Substitutions in a minibinder against a DUF6879 family protein

The target was a DUF6879 family protein from Kutzneria chonburiensis.

Target sequence: MRSRTSRAPARDRIGVGRAVRPVPRCRSAWRLEAQPTYTVASERPKIDRWRAGEPRPTEHNAAWGDRIRAWTAEGKTIGRVRVESEPLTEYQQYQHAWTFPANSAAGEVLYLLEAATAKELGLPPQDFWVFETDGDGSAGLSVVWLNFRPDGTIIDRVLADPEEAVRLRELLVVARGRARRFKT

Starting binder sequence: MEELVNEIFDDLEELMEEAKDVARPLHQISVLLWLMYTDEVDYDQALNIEKQIIEKFKEAEKSDEETRKKAKKIEKKFRKLAKKMREALAQ

Predicted complex (target, then binder):
């Protein structure tokens, strides 16, 4: 009997070193980052090194940094609103020490939002991305839910319907106005 | 004659808004493809994204067909206007 095994796509096997271009025609991409902790297998060794007191390596998050730079090179915005626990979880402390400085240096626009304010605004407890093109109104708006288990592992990525997408975009704009900018 | 011109303008404006139903699923496909490549996804997650992309291609095709049919209807209305204009200018 053969067990089911899944394999992630091997992006590095193509032999082409260029990052994927930004989403076509997209002016901006904004994420609500709502989970107190994320469980991502590739991050486990990095979190262990940070926990052990090691300094942030210069190549930390370099692949994502390259994608951010591809967006900014075209004059496009990529950013997030991070909902923060009180007190910060260990994962969030790792983000502040390693991930946020690296991503911000690459050009990601990062906002920090208190969990109490997120609750006041009625933000959903799941993550989503908002992608907008320039000048297309609702036709250029896409919202993708990122659904997580309580342990912080991702389940799936699902397009929001059009009415939901409009509502979520508006909520995230309001949330961004109530957040503070992360500064390195 | 002015009334018919304004009717055609109204029809064209409506069609321009409806044509966004072709563009929207294409934009959604672009977003999903970007996420599938840039994120760490497992096999089942990739299949789930693939299913959504295929559905959006079907939506785009359907909307494109509807848009094409409506454009032909507006063209017929214009051809009636053009005939009236030619008759008026020929005197």
């Amino acid at each position: 009997m053969r067990s089911r095994t899944s394999r992630a796509p091997a992006r590095d096997r193509i032999g082409v070193g260029r990052a994927v271009r930004p989403v076509p025609r997209c002016r901006s991409a904004w994420r609500l980052e709502a989970q107190p902790t994320y469980t991502v297998a590739s991050e486990r060794p990095k979190i262990d090194r940070w926990r052990a007191g090691e300094p942030r390596p210069t190549e930390h998050n370099a692949a994502w940094g390259d994608r951010i730079r591809a967006w900014t090179a075209e004059g496009k915005t990529i950013g997030r609103v991070r909902v923060e626990s009180e007190p910060l979880t260990e994962y969030q402390q790792y983000q502040h020490a390693w991930t946020f400085p690296a991503n911000s240096a690459a050009g990601e626009v990062l906002y920090l939002l208190e969990a109490a304010t997120a609750k006041e605004l009625g933000l959903p407890p799941q993550d989503f991305w908002v992608f907008e093109t320039d000048g297309d109104g609702s036709a250029g708006l896409s919202v993708v839910w990122l659904n997580f288990r309580p342990d912080g592992t991702i389940i799936d990525r699902v397009l929001a319907d059009p009415e939901e997408a409009v509502r979520l975009r508006e909520l995230l704009v309001v949330a961004r106005g109530r957040a503070r900018r992360f500064k390195t | 004659m002015e009334e018919l011109v304004n009717e055609i303008f109204d029809d064209l404006e409506e069609l321009m808004e409806e044509a966004k139903d072709v563009a929207r699923p294409l934009h959604q496909i672009s977003v999903l493809l970007w996420l599938m490549y840039t994120d760490e996804v497992d096999y089942d997650q990739a299949l789930n994204i693939e299913k959504q992309i295929i559905e959006k291609f079907k939506e785009a095709e359907k909307s494109d067909e509807e848009t094409r049919k409506k454009a032909k209807k507006i063209e017929k209305k214009f051809r009636k206007l053009a005939k009236k204009m030619r008759e008026a200018l020929a005197q």

All structures and binding outcomes described here were computed, and no affinity measurement supports them.

1. Histidine in place of the binder's Leu35 weakened predicted binding relative to the starting sequence, which remained the baseline. Leu35, on the second helix, had rested against the target's Trp129, Phe131 and Val144. Histidine kept these neighbours and reached target Arg157, but binder Trp34 lost its hydrogen bond to the backbone of target Arg21. A polar ring probably suited this hydrophobic patch less well than leucine.

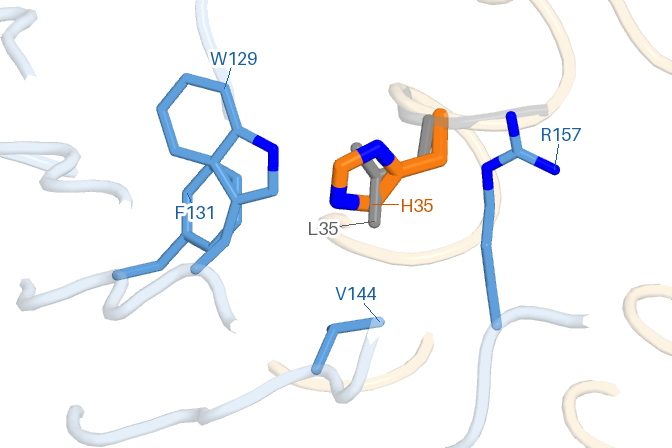
Histidine (orange) in place of Leu35 (gray), with the target's Trp129, Phe131, Val144 and Arg157 in blue. Here and below, any dashes link polar atoms that lie close in one sampled model; the text counts only contacts that most of the models share.

2. When the binder received alanine in place of Lys20, glutamine in place of Arg24 and leucine in place of Gln52, looser binding was predicted. Alanine only grazed target Ala139, and Gln24 lacked arginine's hydrogen bond to target Ser138. On the third helix, leucine's nonpolar side chain could not reproduce the hydrogen bonds from Gln52 to the target backbone at Arg157 and Leu159. Any of these losses may have contributed.

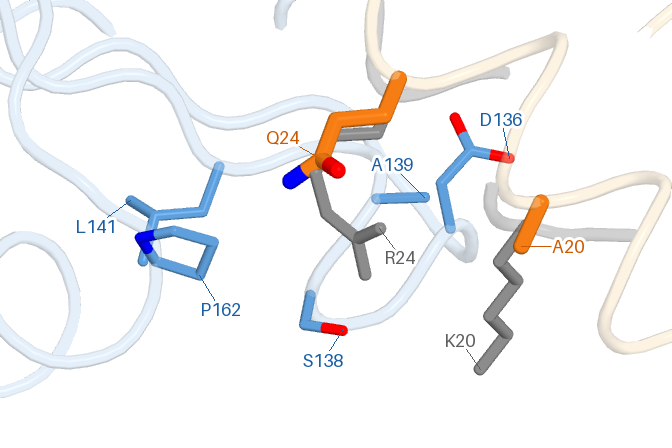
Glutamine in place of Arg24 and alanine in place of Lys20, with the target's Ser138 and Ala139.

3. With glutamine in place of the binder's Tyr43, the computed verdict for binding was no change. Neither side chain at this third-helix position held a lasting contact with the target, which probably explained the indifference. The baseline kept tyrosine.

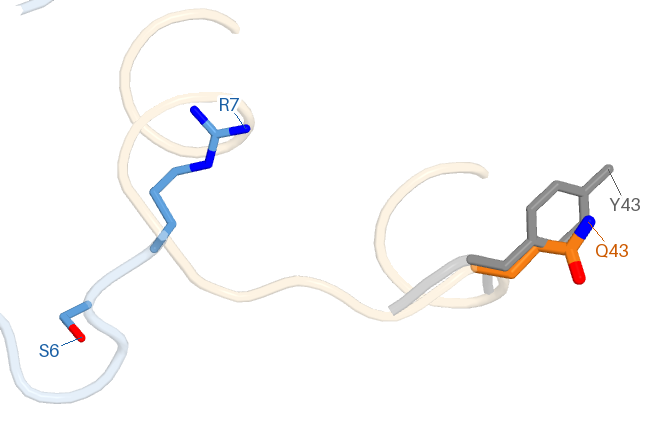
Glutamine in place of Tyr43, with the target's Ser6 and Arg7.

4. The predicted affinity of the design with glutamate in place of Leu32, alanine in place of Leu35 and leucine in place of Glu40 came out far behind the baseline. The binder could not be placed reliably, leaving its new contacts unknown. The original leucines had covered the target's Leu159, Trp129, Phe131 and Val144, while Glu40, in a loop, had hydrogen-bonded to target Ser42. Added charge, reduced hydrophobic bulk and the missing polar group were all plausible causes.

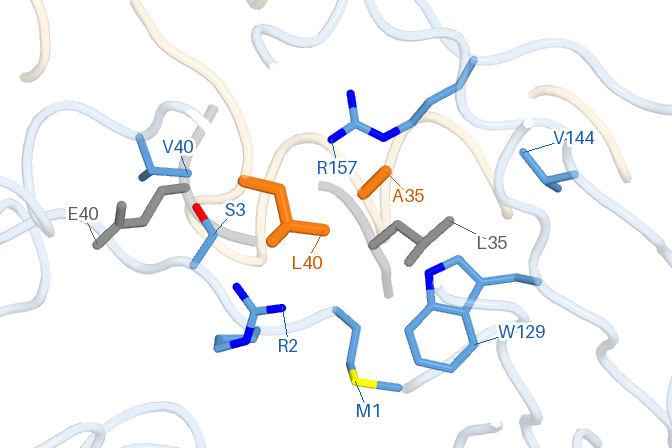
Leucine in place of Glu40 and alanine in place of Leu35, with the target's Val40, Trp129, Val144 and Arg157.

5. Arginine in place of His27, isoleucine in place of Leu35 and aspartate in place of Gln45 together weakened predicted binding. Binder His27 had hydrogen-bonded to the target's Ser142 and Gly140 backbone, whereas arginine formed a salt bridge with target Asp136. Isoleucine lost touch with target Trp129, and aspartate exchanged a hydrogen bond to the target's Ile154 backbone for a salt bridge with its Arg157. The new charge pairs apparently did not repay the lost packing and hydrogen bonds.

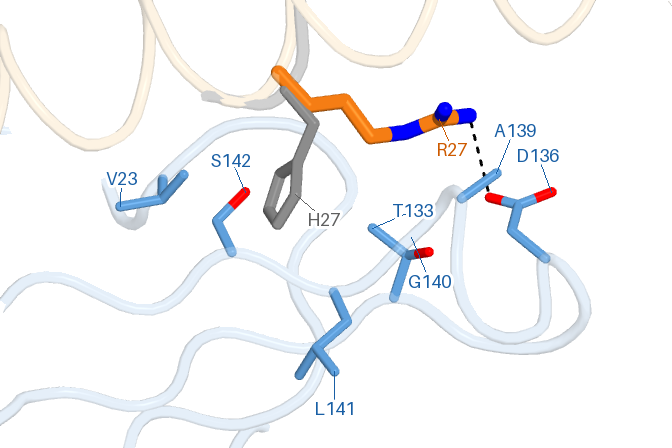
Arginine in place of His27, with the target's Thr133, Asp136, Gly140 and Ser142.

6. When asparagine was introduced in place of the binder's Tyr43, modelled binding held steady. Like glutamine, this shorter amide found no stable partner on the target, again suggesting that the position contributed little to the interface. It was not carried forward.

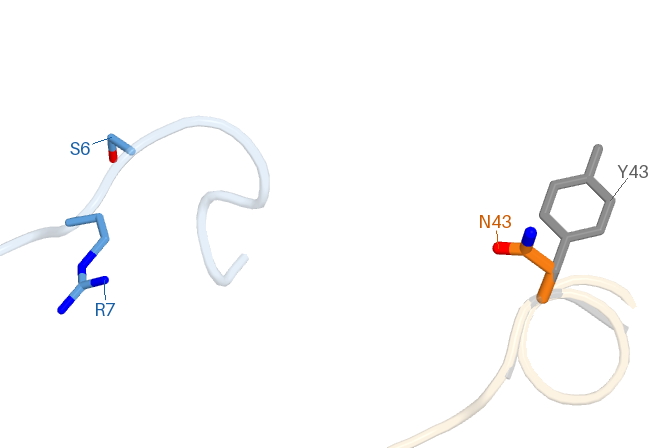
Asparagine in place of Tyr43, with the target's Ser6 and Arg7.

7. For phenylalanine in place of the binder's Tyr37, the prediction was no change in binding. Tyrosine, on the second helix, had leaned against target Val20. Phenylalanine only brushed the target's Val20 and Arg67, while binder Thr38 gained contact with target Trp64. The hydroxyl thus seemed dispensable, though the baseline retained it.

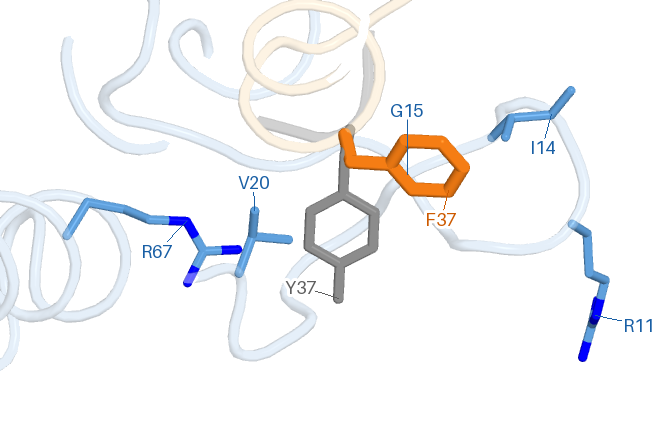
Phenylalanine in place of Tyr37, with the target's Val20 and Arg67.

8. The computed affinity of the design with glutamate in place of Asp39 came out even with the baseline. This binder loop residue kept its salt bridge to target Arg157, and the longer side chain added a salt bridge to target Arg31 and a hydrogen bond to target Trp129. The extra contacts did not explain the level result, and aspartate stayed.

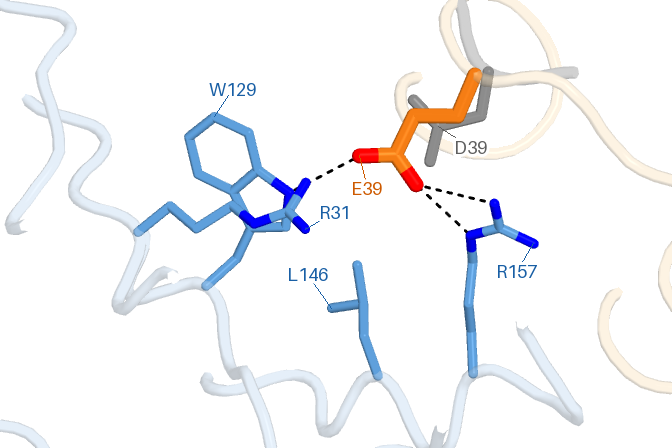
Glutamate in place of Asp39, with the target's Arg31, Trp129 and Arg157.

9. Leucine in place of Val31, aspartate in place of Trp34 and valine in place of Leu35 greatly weakened predicted binding. No dependable arrangement of the complex emerged. All three binder positions had touched target Phe131, and Trp34 had also spanned the target's Val23, Trp64, Trp71 and Ile78. A small, charged aspartate seemed a poor match for that hydrophobic pocket, although its effect was not isolated.

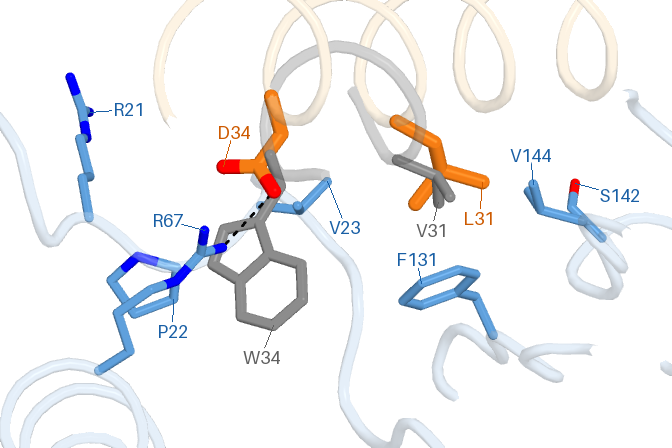
Aspartate in place of Trp34 and leucine in place of Val31, with the target's Arg21, Val23, Phe131 and Ser142.

10. When the binder received isoleucine in place of Val31, methionine in place of Leu32 and lysine in place of Gln52, much tighter binding was predicted. Ile31 kept contact with the target's Phe131 but not its Ser142, and Met32 lay against target Val144, where leucine had met target Leu159. Lys52 hydrogen-bonded to the target backbone at Arg157 alone. The binder also shifted, bringing Glu2 and Val5 of its first helix onto target Val20 and letting its Asn6 bond to the backbone of target Ala19, while some contacts at the target's Ala139 and Gly140 lapsed. The reshaped hydrophobic face may have favoured this broader seating. The design became the baseline with all three substitutions.

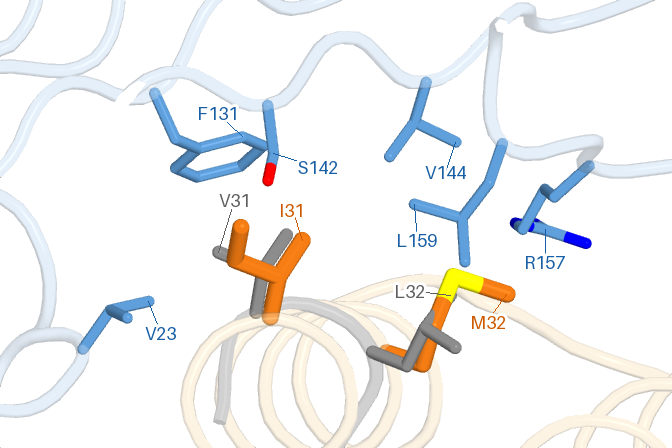
Isoleucine in place of Val31 and methionine in place of Leu32, with the target's Phe131, Val144 and Leu159.

11. With phenylalanine in place of the binder's Lys20, the computed verdict for binding was severe impairment. This loop lysine had sat near the like charge of target Arg25, whereas phenylalanine settled against target Ala139. The binder moved, and its Glu2, Val5 and Asn6 lost their recently gained contacts with the target's Val20 and Ala19. Any relief of repulsion was apparently outweighed by displacement of the first helix.

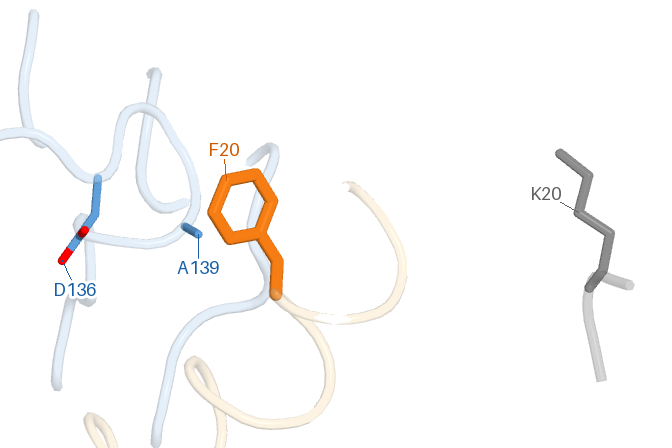
Phenylalanine in place of Lys20, with the old binder overlaid on the new pose and the target's Asp136 and Ala139 drawn.

12. The predicted affinity of the design with leucine in place of Glu7, methionine in place of Gln28 and serine in place of Thr38 was about level with the baseline. Binder position 7 had no persistent target contact in either form, and methionine lay against target Leu159 as glutamine had. Serine traded packing with the target's Trp64 and Arg67 for a hydrogen bond to that arginine. These changes were probably minor or offsetting, and none was kept.

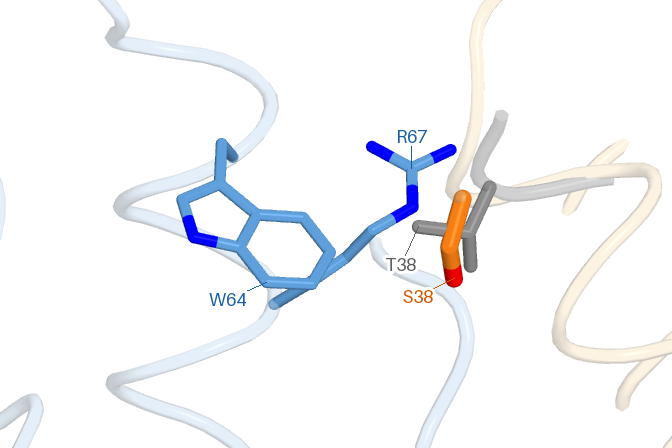
Serine in place of Thr38, with the target's Trp64 and Arg67.

13. Tryptophan in place of Ile31, tyrosine in place of Trp34 and alanine in place of Asp39 sharply weakened modelled binding. In a shifted complex, binder Trp31 reached the target's Val23, Cys26, Trp71 and Phe131, occupying part of the site Trp34 had held. Binder Tyr34 hydrogen-bonded to the target's Trp71 but missed its Trp64, Ile78 and Phe131, and alanine gave up the salt bridge to target Arg157. Moving the tryptophan by a helical turn apparently could not compensate for these losses.

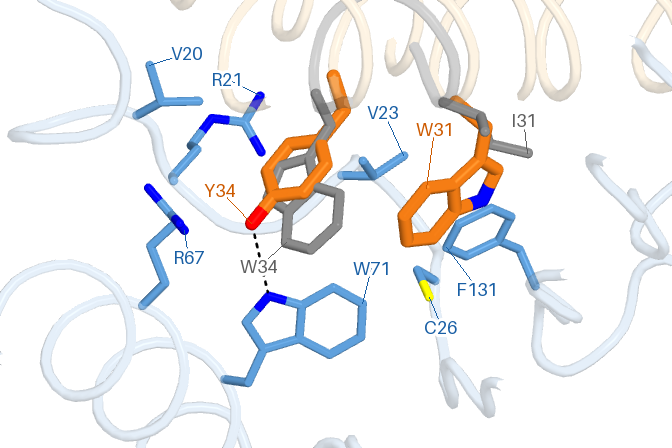
Tyrosine in place of Trp34 and tryptophan in place of Ile31, with the target's Val23, Cys26, Trp71 and Phe131.

14. When glutamine was restored in place of the binder's Lys52, tighter binding was predicted, and this design became the baseline. Lysine had hydrogen-bonded to the target backbone at Arg157, whereas glutamine also engaged it at Leu159. An amide both donates and accepts hydrogen bonds, which probably suited this strand better than lysine's donor-only amine. Elsewhere, binder Arg24 rearranged toward the target's Ser138 and Pro162, and binder Leu35 left target Trp129. The reversal implied that the gain in design 10 came from isoleucine, methionine or both.

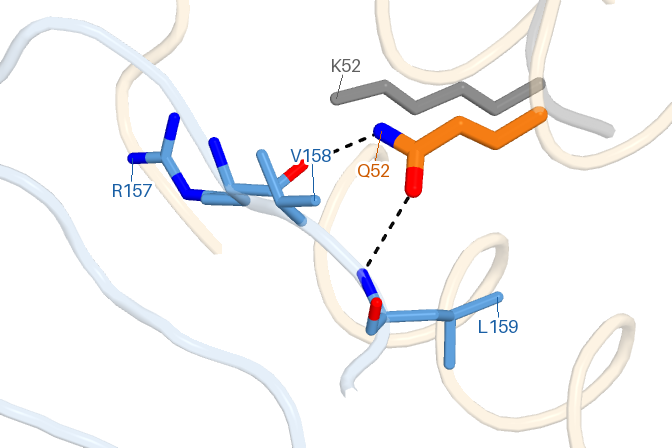
Glutamine in place of Lys52, with the target's Arg157, Val158 and Leu159.

15. For arginine in place of His27, asparagine in place of Thr38 and phenylalanine in place of Glu40, the prediction was impaired binding. Arginine again paired with target Asp136, but lacked histidine's contact with target Phe131. Asparagine gave up threonine's packing against target Arg67, and phenylalanine could not keep glutamate's hydrogen bond to target Ser42. As in design 5, the added salt bridge seemed insufficient to offset the accompanying losses.

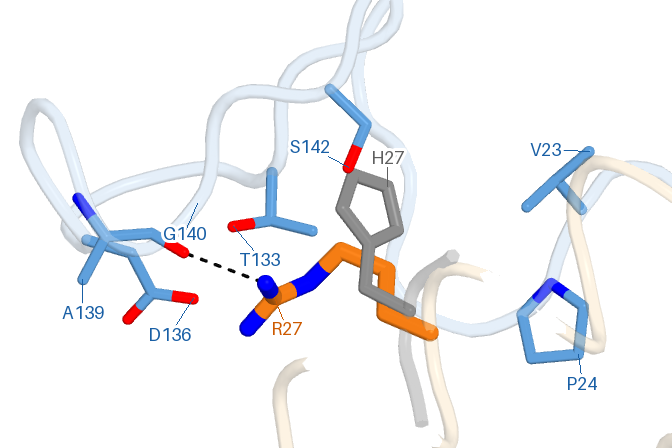
Arginine in place of His27, with the target's Thr133, Asp136, Ala139 and Gly140.

16. The computed affinity of the design with arginine in place of Asn6, glutamine in place of Ile31 and lysine in place of Asp39 fell far behind the baseline. Binder Asn6 had hydrogen-bonded to the target backbone at Ala19 and Arg21, but arginine held no lasting contact, and the binder's Val5 and Phe9 left target Val20 as the complex shifted. Glutamine bonded to the target's Ser142 and Arg25 backbone, yet brought a polar group beside its Phe131. Lysine lost the salt bridge to target Arg157 and approached the like charge of target Arg31. Each substitution offered a plausible cause.

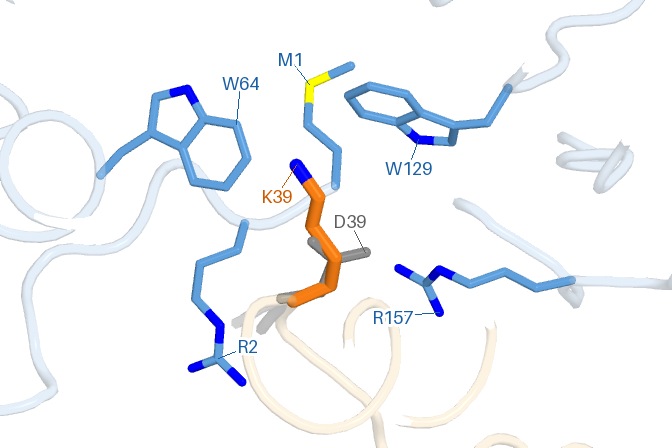
Lysine in place of Asp39, with the target's Trp64, Trp129 and Arg157.

Design 14 was the best overall, with a confidently modelled interface and far better predicted binding than the start. It differed only by isoleucine in place of Val31 and methionine in place of Leu32.

Final binder sequence: MEELVNEIFDDLEELMEEAKDVARPLHQISIMLWLMYTDEVDYDQALNIEKQIIEKFKEAEKSDEETRKKAKKIEKKFRKLAKKMREALAQ

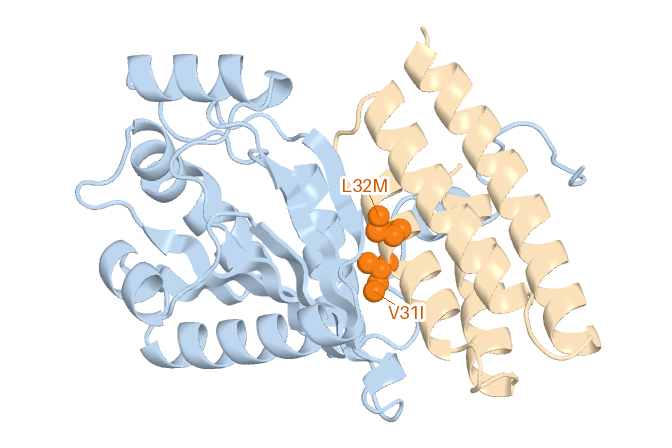
The final complex, with the target pale blue, the binder pale orange and the binder's substituted Ile31 and Met32 side chains as orange spheres.

The predictions favoured a hydrophobic face on the binder's second helix. Its large aromatic Trp34 lay among the target's Val23, Trp64, Trp71, Ile78 and Phe131. Alongside, the binder's branched Ile31 met target Phe131, its flexible Met32 spanned the target's Val144, Arg157 and Leu159, and its Leu35 covered target Val144. The binder's first helix extended this surface by laying Val5 and Phe9 against target Val20.

Around that centre, the predictions favoured amides facing exposed target backbone, most clearly Gln52 and, on less direct evidence, Asn6 and Gln45. The best binder also presented acids to target arginines: Asp10 and Glu13 to Arg21, Glu17 to Arg25, and Asp39, for which glutamate served about equally, to Arg157. Binder positions 7, 28, 37 and 43 tolerated the substitutions tried.

The predictions argued against histidine at binder position 35 and phenylalanine at position 20. On the evidence of combined substitutions only, they also discouraged replacing the binder's Trp34, putting charged or polar groups into its hydrophobic face, removing its acids at positions 39 and 40, or trading its His27 for an arginine salt bridge.